# Nanobody variants against a DUF2969 domain-containing protein

The target was a DUF2969 domain-containing protein from Carnobacteriaceae.

Target sequence: MGKRNKQIEVEINETKKNTADYTELELVVRKKVIGKIMQKADGPISVEFKTGKKRTARSIDEGIQLIIEDYNLHDE

Starting nanobody: EVQLVESGGGVVQPGGSLRLSCAASGFTLRRSILYWYRQAAGIERELIASIRHSGRTKYADSVKGRFTISRDNSENTMYLQMNSLRAEDTGLYYCVKFAVIIDDGGRRYYVWGQGTLVTVSS

Structure prediction before any mutation:
């Protein structure tokens, strides 16, 4: 029963491991990493939740959605 | 709050140069995925340059060789150096950060600045 729309900003940061052939993104809320997305070149996209649980995603966008949904379920 | 504020726009002659700045607050630019977009009157926004944490840059063909994106992590500022400006470069220039904003209306991508106007005319 909130009175006001509160925005949550999810930062999407590249880690120091990023190279031309490797993408690793961290999703960060309030200075805490809530999940990671990883992809070698054009290979499978891997998602790691803050619980350490992993799965694949069909796209970077899906990976972001999965991490945000996982965060909402555990921090509500 | 994450904020991006552009500056450095102005009126310049064809063939001239301008350097745009994008000051960031509420986050550290170093690890962000950052972009410059521009919009001329009557057309859609155009992605013209991007920069990654590694320093890797990409450019639209329309600006390649004339524009240089960079950042200064100690100043928490991104730049766009624009050389050999042409009339078709006239427009509103935005700095943009890849991020997700979540509220009661759902989620949206990217944080945008308000833009800085560049006019290339005699």
């Amino acid at each position: 029963m909130g009175k006001r729309n509160k925005q949550i900003e999810v930062e999407i940061n590249e880690t120091k491991k990023n190279t031309a052939d490797y993408t690793e993104l961290e999703l960060v809320v309030r200075k805490k990493v809530i999940g990671k997305i990883m992809q070698k070149a054009d290979g499978p996209i891997s998602v790691e939740f803050k619980t350490g649980k992993k799965r694949t995603a069909r796209s970077i966008d899906e990976g972001i959605q999965l991490i945000i949904e996982d965060y909402n379920l555990h921090d509500e | 709050e994450v904020q991006l504020v552009e500056s450095g726009g102005g009126v310049v002659q064809p063939g001239g140069s301008l350097r745009l700045s994008c000051a960031a607050s509420g986050f550290t630019l170093r690890r962000s995925i950052l972009y410059w977009y521009r919009q001329a009157a009557g057309i859609e926004r155009e992605l013209i340059a991007s920069i990654r944490h590694s320093g890797r840059t990409k450019y639209a063909d329309s600006v390649k060789g004339r524009f240089t994106i960079s950042r200064d992590n100690s100043e928490n500022t991104m730049y766009l150096q624009m050389n050999s400006l042409r009339a078709e470069d006239t427009g509103l220039y935005y700095c943009v950060k890849f991020a997700v904003i979540i509220d009661d209306g759902g989620r949206r991508y990217y944080v945008w600045g308000q833009g800085t106007l560049v006019t290339v005319s005699s």

Nothing here was measured experimentally; all structures and binding effects are computational predictions.

## CDR1 and CDR3 along the target strand

The first candidate changed R to K at position 31, D to T at 103 and Y to L at 109, numbering the nanobody sequentially. Predicted recognition was poorer than for the starting parent sequence. In CDR1, R31 had paired backbones with target E14 and formed a salt bridge with target E26; in CDR3, D103 and Y109 had touched target Q7 and I64, respectively. No reliable pose emerged to show which mutation mattered.

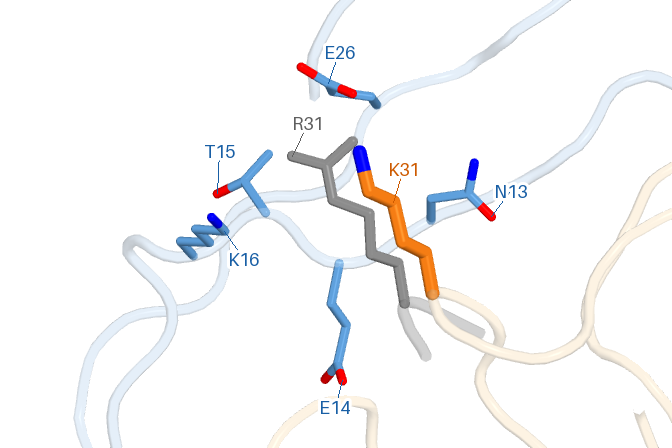
R to K at 31 near target N13, E14 and E26, with the old side chain gray, the new orange and target residues blue. The close-ups each come from a single predicted structure, whose polar contacts are dashed; a bond that most other predictions lack is treated as absent in the text.

The next mutations were R to E at position 30, I to R at 33 and I to E at 101. Predicted binding declined. Binder R30 had no steady partner, but I33 had rested against target E14, and I101 against target Q7 and E9. The new pose was uncertain, though a glutamate beside target E9 could be repelled.

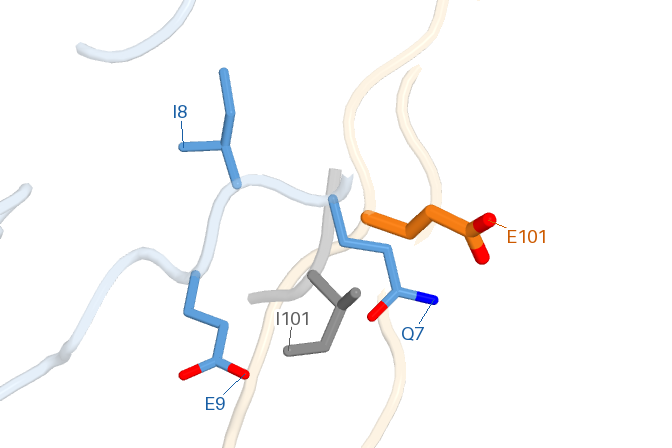
I to E at 101, overlaid on the parent pose near target Q7, I8 and E9.

With A to S at position 99, the nanobody was predicted to bind better. In CDR3, A99 had only grazed target V10 and I12. Serine packed against target E9 and hydrogen-bonded to both E9 and the V10 backbone, suggesting that a small hydroxyl suited this polar spot. Binder R31 also gained a hydrogen bond to the target E14 backbone. This became the parent sequence.

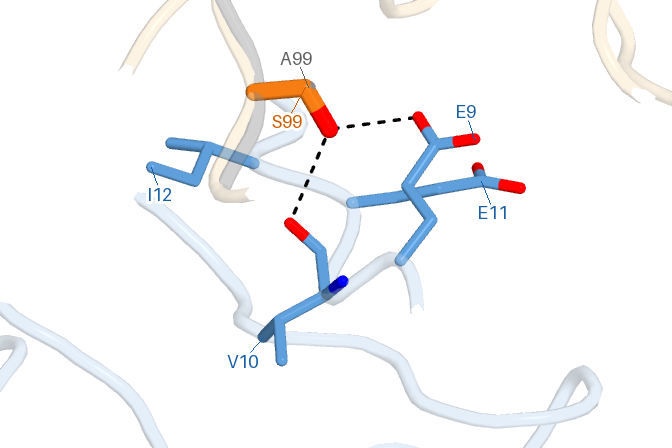
A to S at 99 beside target E9 through I12.

## CDR2 and the surface around target I12 and E14

In the candidate with R to N at position 52, S to F at 54 and R to M at 56, predicted recognition was far poorer. Among these CDR2 residues, R52 had formed a salt bridge with target E14, S54 had brushed that glutamate, and R56 had touched target A20. Losing the charge pair was a plausible cause, but the complex could not be modelled confidently.

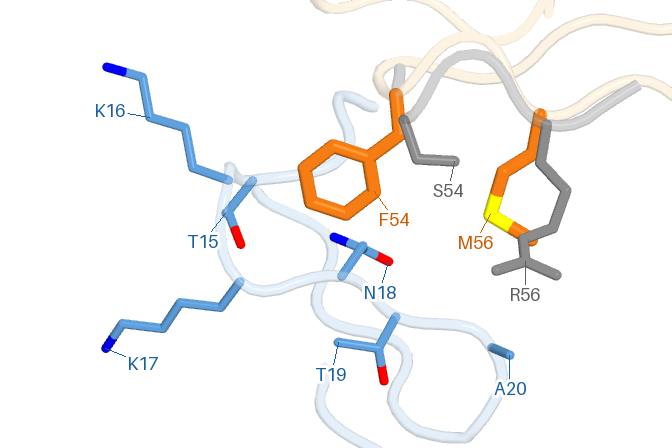
S to F at 54 and R to M at 56, overlaid on the parent pose near target T15 through A20.

Changing F to L at position 98 left predicted binding about the same. Both side chains packed from CDR3 against target I12, so an aromatic ring seemed unnecessary. Binder R31 lost its added hydrogen bond and S99 its packing against target E9, without evident cost. The parent sequence was kept.

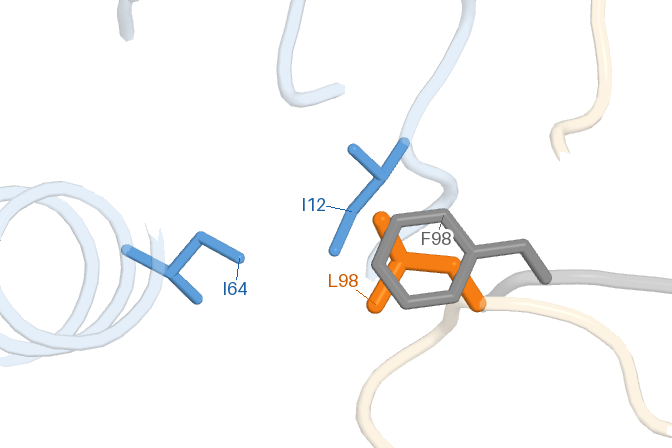
F to L at 98 beside target I12 and I64.

With I to Q at position 33, the nanobody was expected to bind worse. Isoleucine had packed against target E14, and the glutamine candidate had no dependable pose. A branched, nonpolar side chain may have better suited the glutamate's carbon stem or the shape of CDR1.

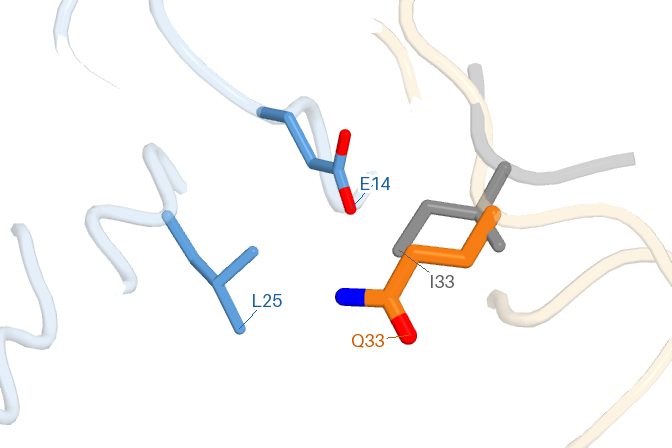
I to Q at 33 near target E14 and L25.

## Binder position 99 and the CDR1 loop

For S to Y at position 99, I to H at 101 and D to S at 103, computed recognition was far poorer. These CDR3 residues had lain along target Q7 to V10. Tyrosine may have been too bulky for serine's place against the backbone, although no trustworthy pose supported that inference.

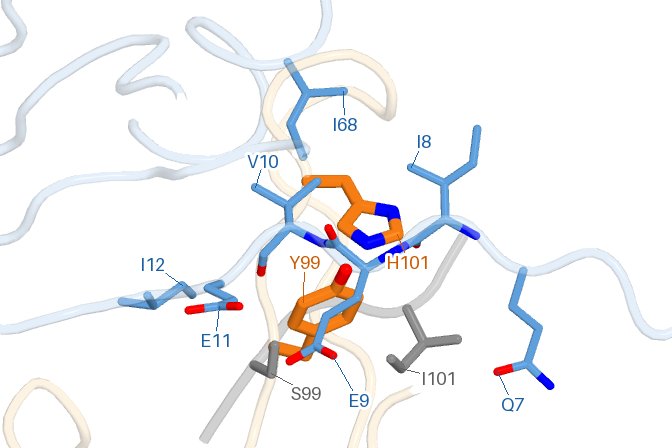
S to Y at 99 and I to H at 101, overlaid on the parent pose near target Q7 through I12.

Another candidate combined S to T at position 32, R to K at 56 and S to D at 99. Predicted binding fell sharply. Binder S32 had skimmed target I12 and N13, and R56 had met target A20. The pose was unresolved, but aspartate would put a negative charge where S99 had hydrogen-bonded to acidic target E9.

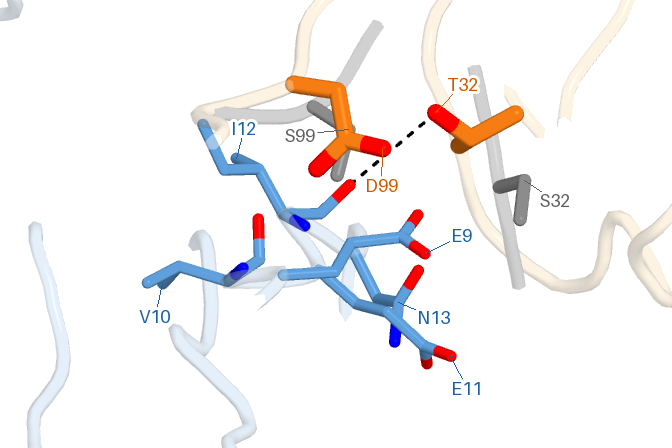
S to D at 99 and S to T at 32 near target E9 through N13.

With R to S at position 30, the nanobody was predicted to bind about as well as the parent sequence. Neither residue made steady target contact from this CDR1 position, and the parent stayed unchanged.

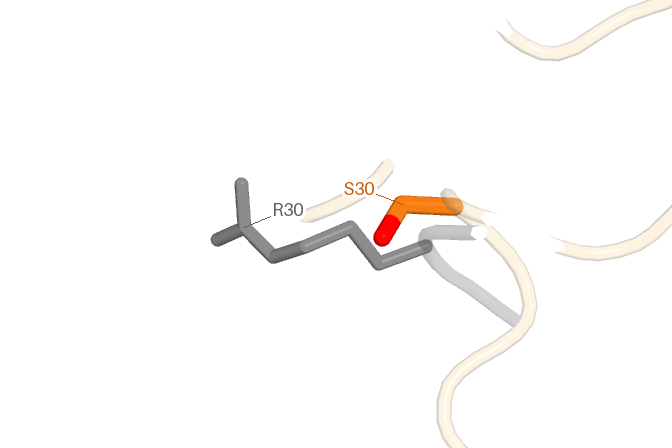
R to S at 30, with no target residue close enough to draw.

After R to K at position 31, S to P at 32 and S to G at 99, predicted recognition was far poorer. Binder R31 had held target N13, E14 and E26, while S32 made only glancing contact. No pose was convincing; proline may have distorted CDR1, and glycine lacked the hydroxyl that S99 had offered target E9.

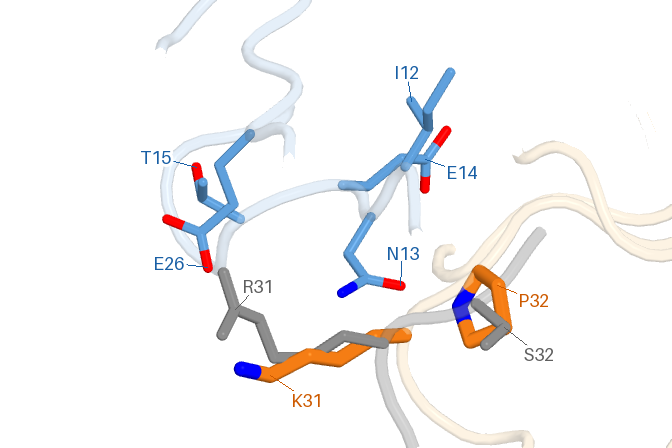
R to K at 31 and S to P at 32 near target I12 through T15 and E26.

The binder next received R to S at position 30, S to T at 54 and F to L at 98. Predicted binding improved. Binder S30 now hydrogen-bonded to target N13, L98 kept the packing against target I12, and T54 had no steady partner. Elsewhere, binder V2 and R31 gained backbone hydrogen bonds to target Q7 and N13, respectively, and V100 packed against target V10, while R56 left target A20.

The mutations at 30 and 98 had each been neutral alone, so the gain might have reflected T54 or the combination. All three entered the parent sequence.

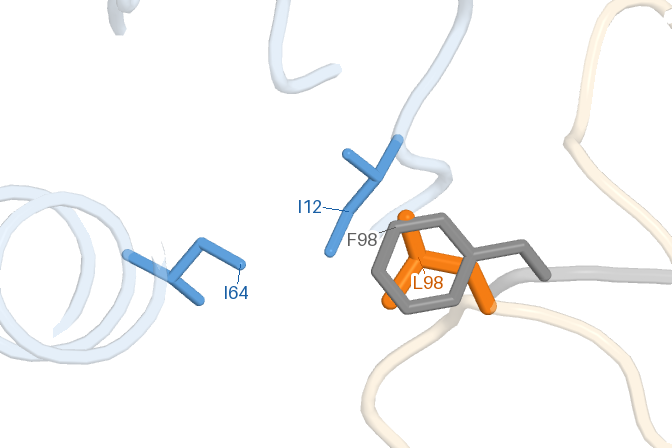
F to L at 98 near target I12 and I64.

## Contacts at target E14 and V10

In the candidate with R to K at position 31, H to R at 53 and D to T at 103, predicted recognition was poorer. Binder K31 kept the backbone pairing with target E14 but lost arginine's other hydrogen bonds to N13 and E14. Binder R53 reached beyond target E14 to T15 and K16, and T103 still touched target Q7. The wider contact apparently did not offset the losses, which included hydrogen bonds from binder V2 and S30.

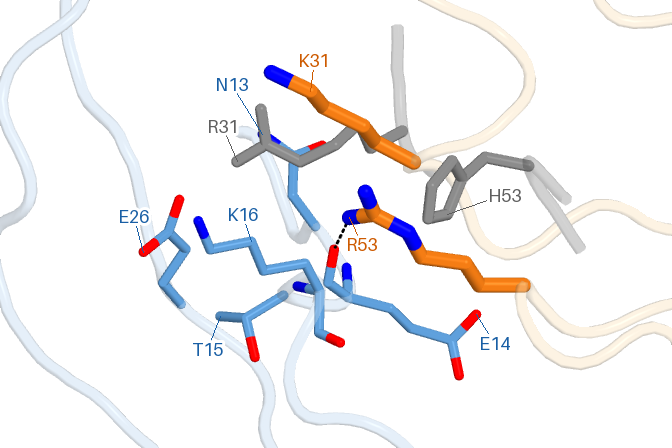
R to K at 31 and H to R at 53 near target N13 through K16 and E26.

With L to Q at position 98, S to M at 99 and V to P at 100, the nanobody was predicted to bind far worse. This CDR3 stretch had packed against target I12 and I68 and hydrogen-bonded to target E9 and V10. The candidate could not be placed reliably, but proline, lacking a backbone NH, could have broken the pairing with target V10.

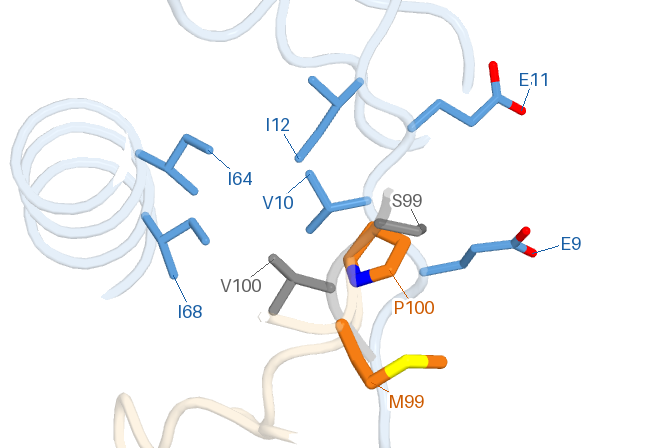
V to P at 100 and S to M at 99 near target E9 through I12, I64 and I68.

For R to N at position 52, D to S at 104 and Y to Q at 110, computed recognition was far poorer. Binder D104 had touched target N5, and Y110 had grazed target D61. Asparagine at 52 again accompanied an uncertain pose, pointing to the salt bridge with target E14, though that mutation was never tested alone.

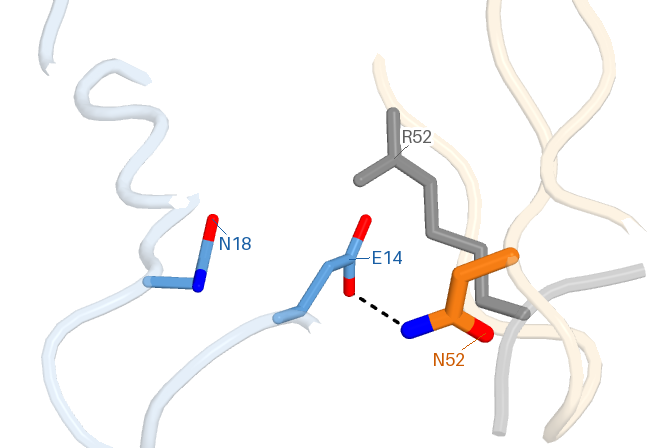
R to N at 52 near target E14 and N18.

## CDR3 against the target helix

The binder was given D to T at position 103, R to Y at 107 and Y to N at 110. Predicted binding dropped steeply. Binder T103 and Y107 preserved contacts with target Q7 and I68, respectively, while N110 lost tyrosine's faint touch on target D61. Binder V2, S30 and R31 also lost hydrogen bonds. The small local changes did not explain so large a decline.

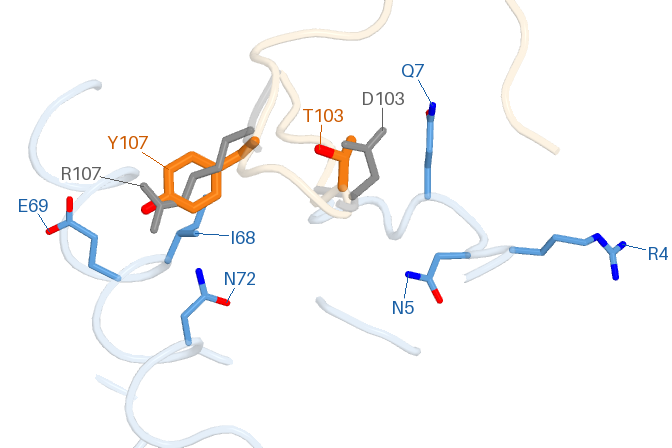
R to Y at 107 and D to T at 103 near target Q7, I68 and E69.

With R to F at position 56, R to Y at 107 and Y to V at 109, the nanobody was predicted to bind better. Binder F56 packed against target loop residues T19 and A20, where arginine had only brushed T19. Binder Y107 kept target I68 and added packing and a hydrogen bond to E69, while V109 kept target I64 but released Q65. Binder R52 and Y110 gained contacts with target N18 and D61, whereas S30 and D103 lost theirs with target N13 and Q7.

The rings may have offered broader packing surfaces, but Y107 had also appeared in the preceding candidate, and no mutation could be credited alone. All three were carried forward.

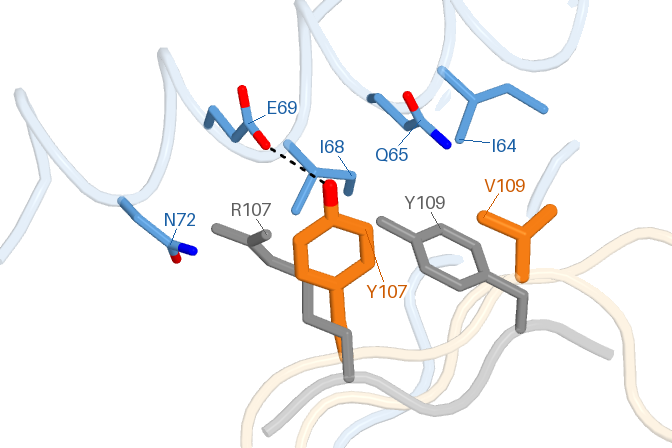
R to Y at 107 and Y to V at 109 near target I64, Q65, I68 and E69.

## The whole interface

That candidate was the best overall, predicted to bind far better than the start, with moderate confidence in its modelled interface.

Final nanobody: EVQLVESGGGVVQPGGSLRLSCAASGFTLSRSILYWYRQAAGIERELIASIRHTGFTKYADSVKGRFTISRDNSENTMYLQMNSLRAEDTGLYYCVKLSVIIDDGGYRVYVWGQGTLVTVSS

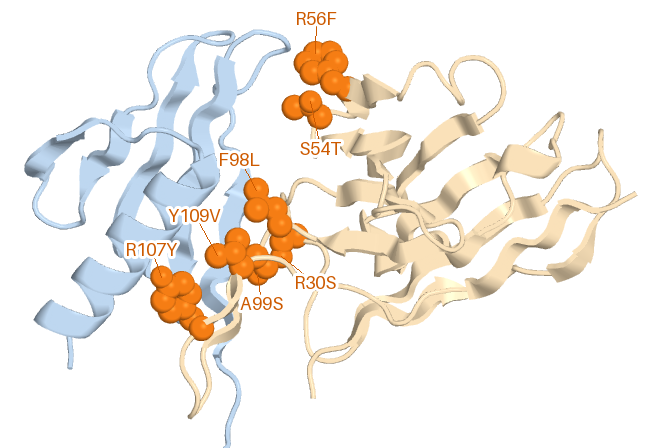
The final complex, with the target pale blue, the binder pale orange and side chains that differ from the start as orange spheres.

The predictions favored backbone pairing along the target strand, with binder R31, V100 and I102 meeting target E14, V10 and I8. Around this pairing, they favored a small hydroxyl at binder position 99 beside target E9, leucine or phenylalanine at 98 against target I12, and isoleucine at 33 against target E14.

Less directly, the combined mutations supported arginines at binder positions 31 and 52, an aromatic ring at 56 against the target loop, and tyrosines at 107 and 110 with valine at 109 along the target helix. The predictions argued against glutamine at 33 and, within combinations, against proline at 32 or 100, acidic residues facing target E9, bulky residues or glycine at 99, and losing the positive charge at 52.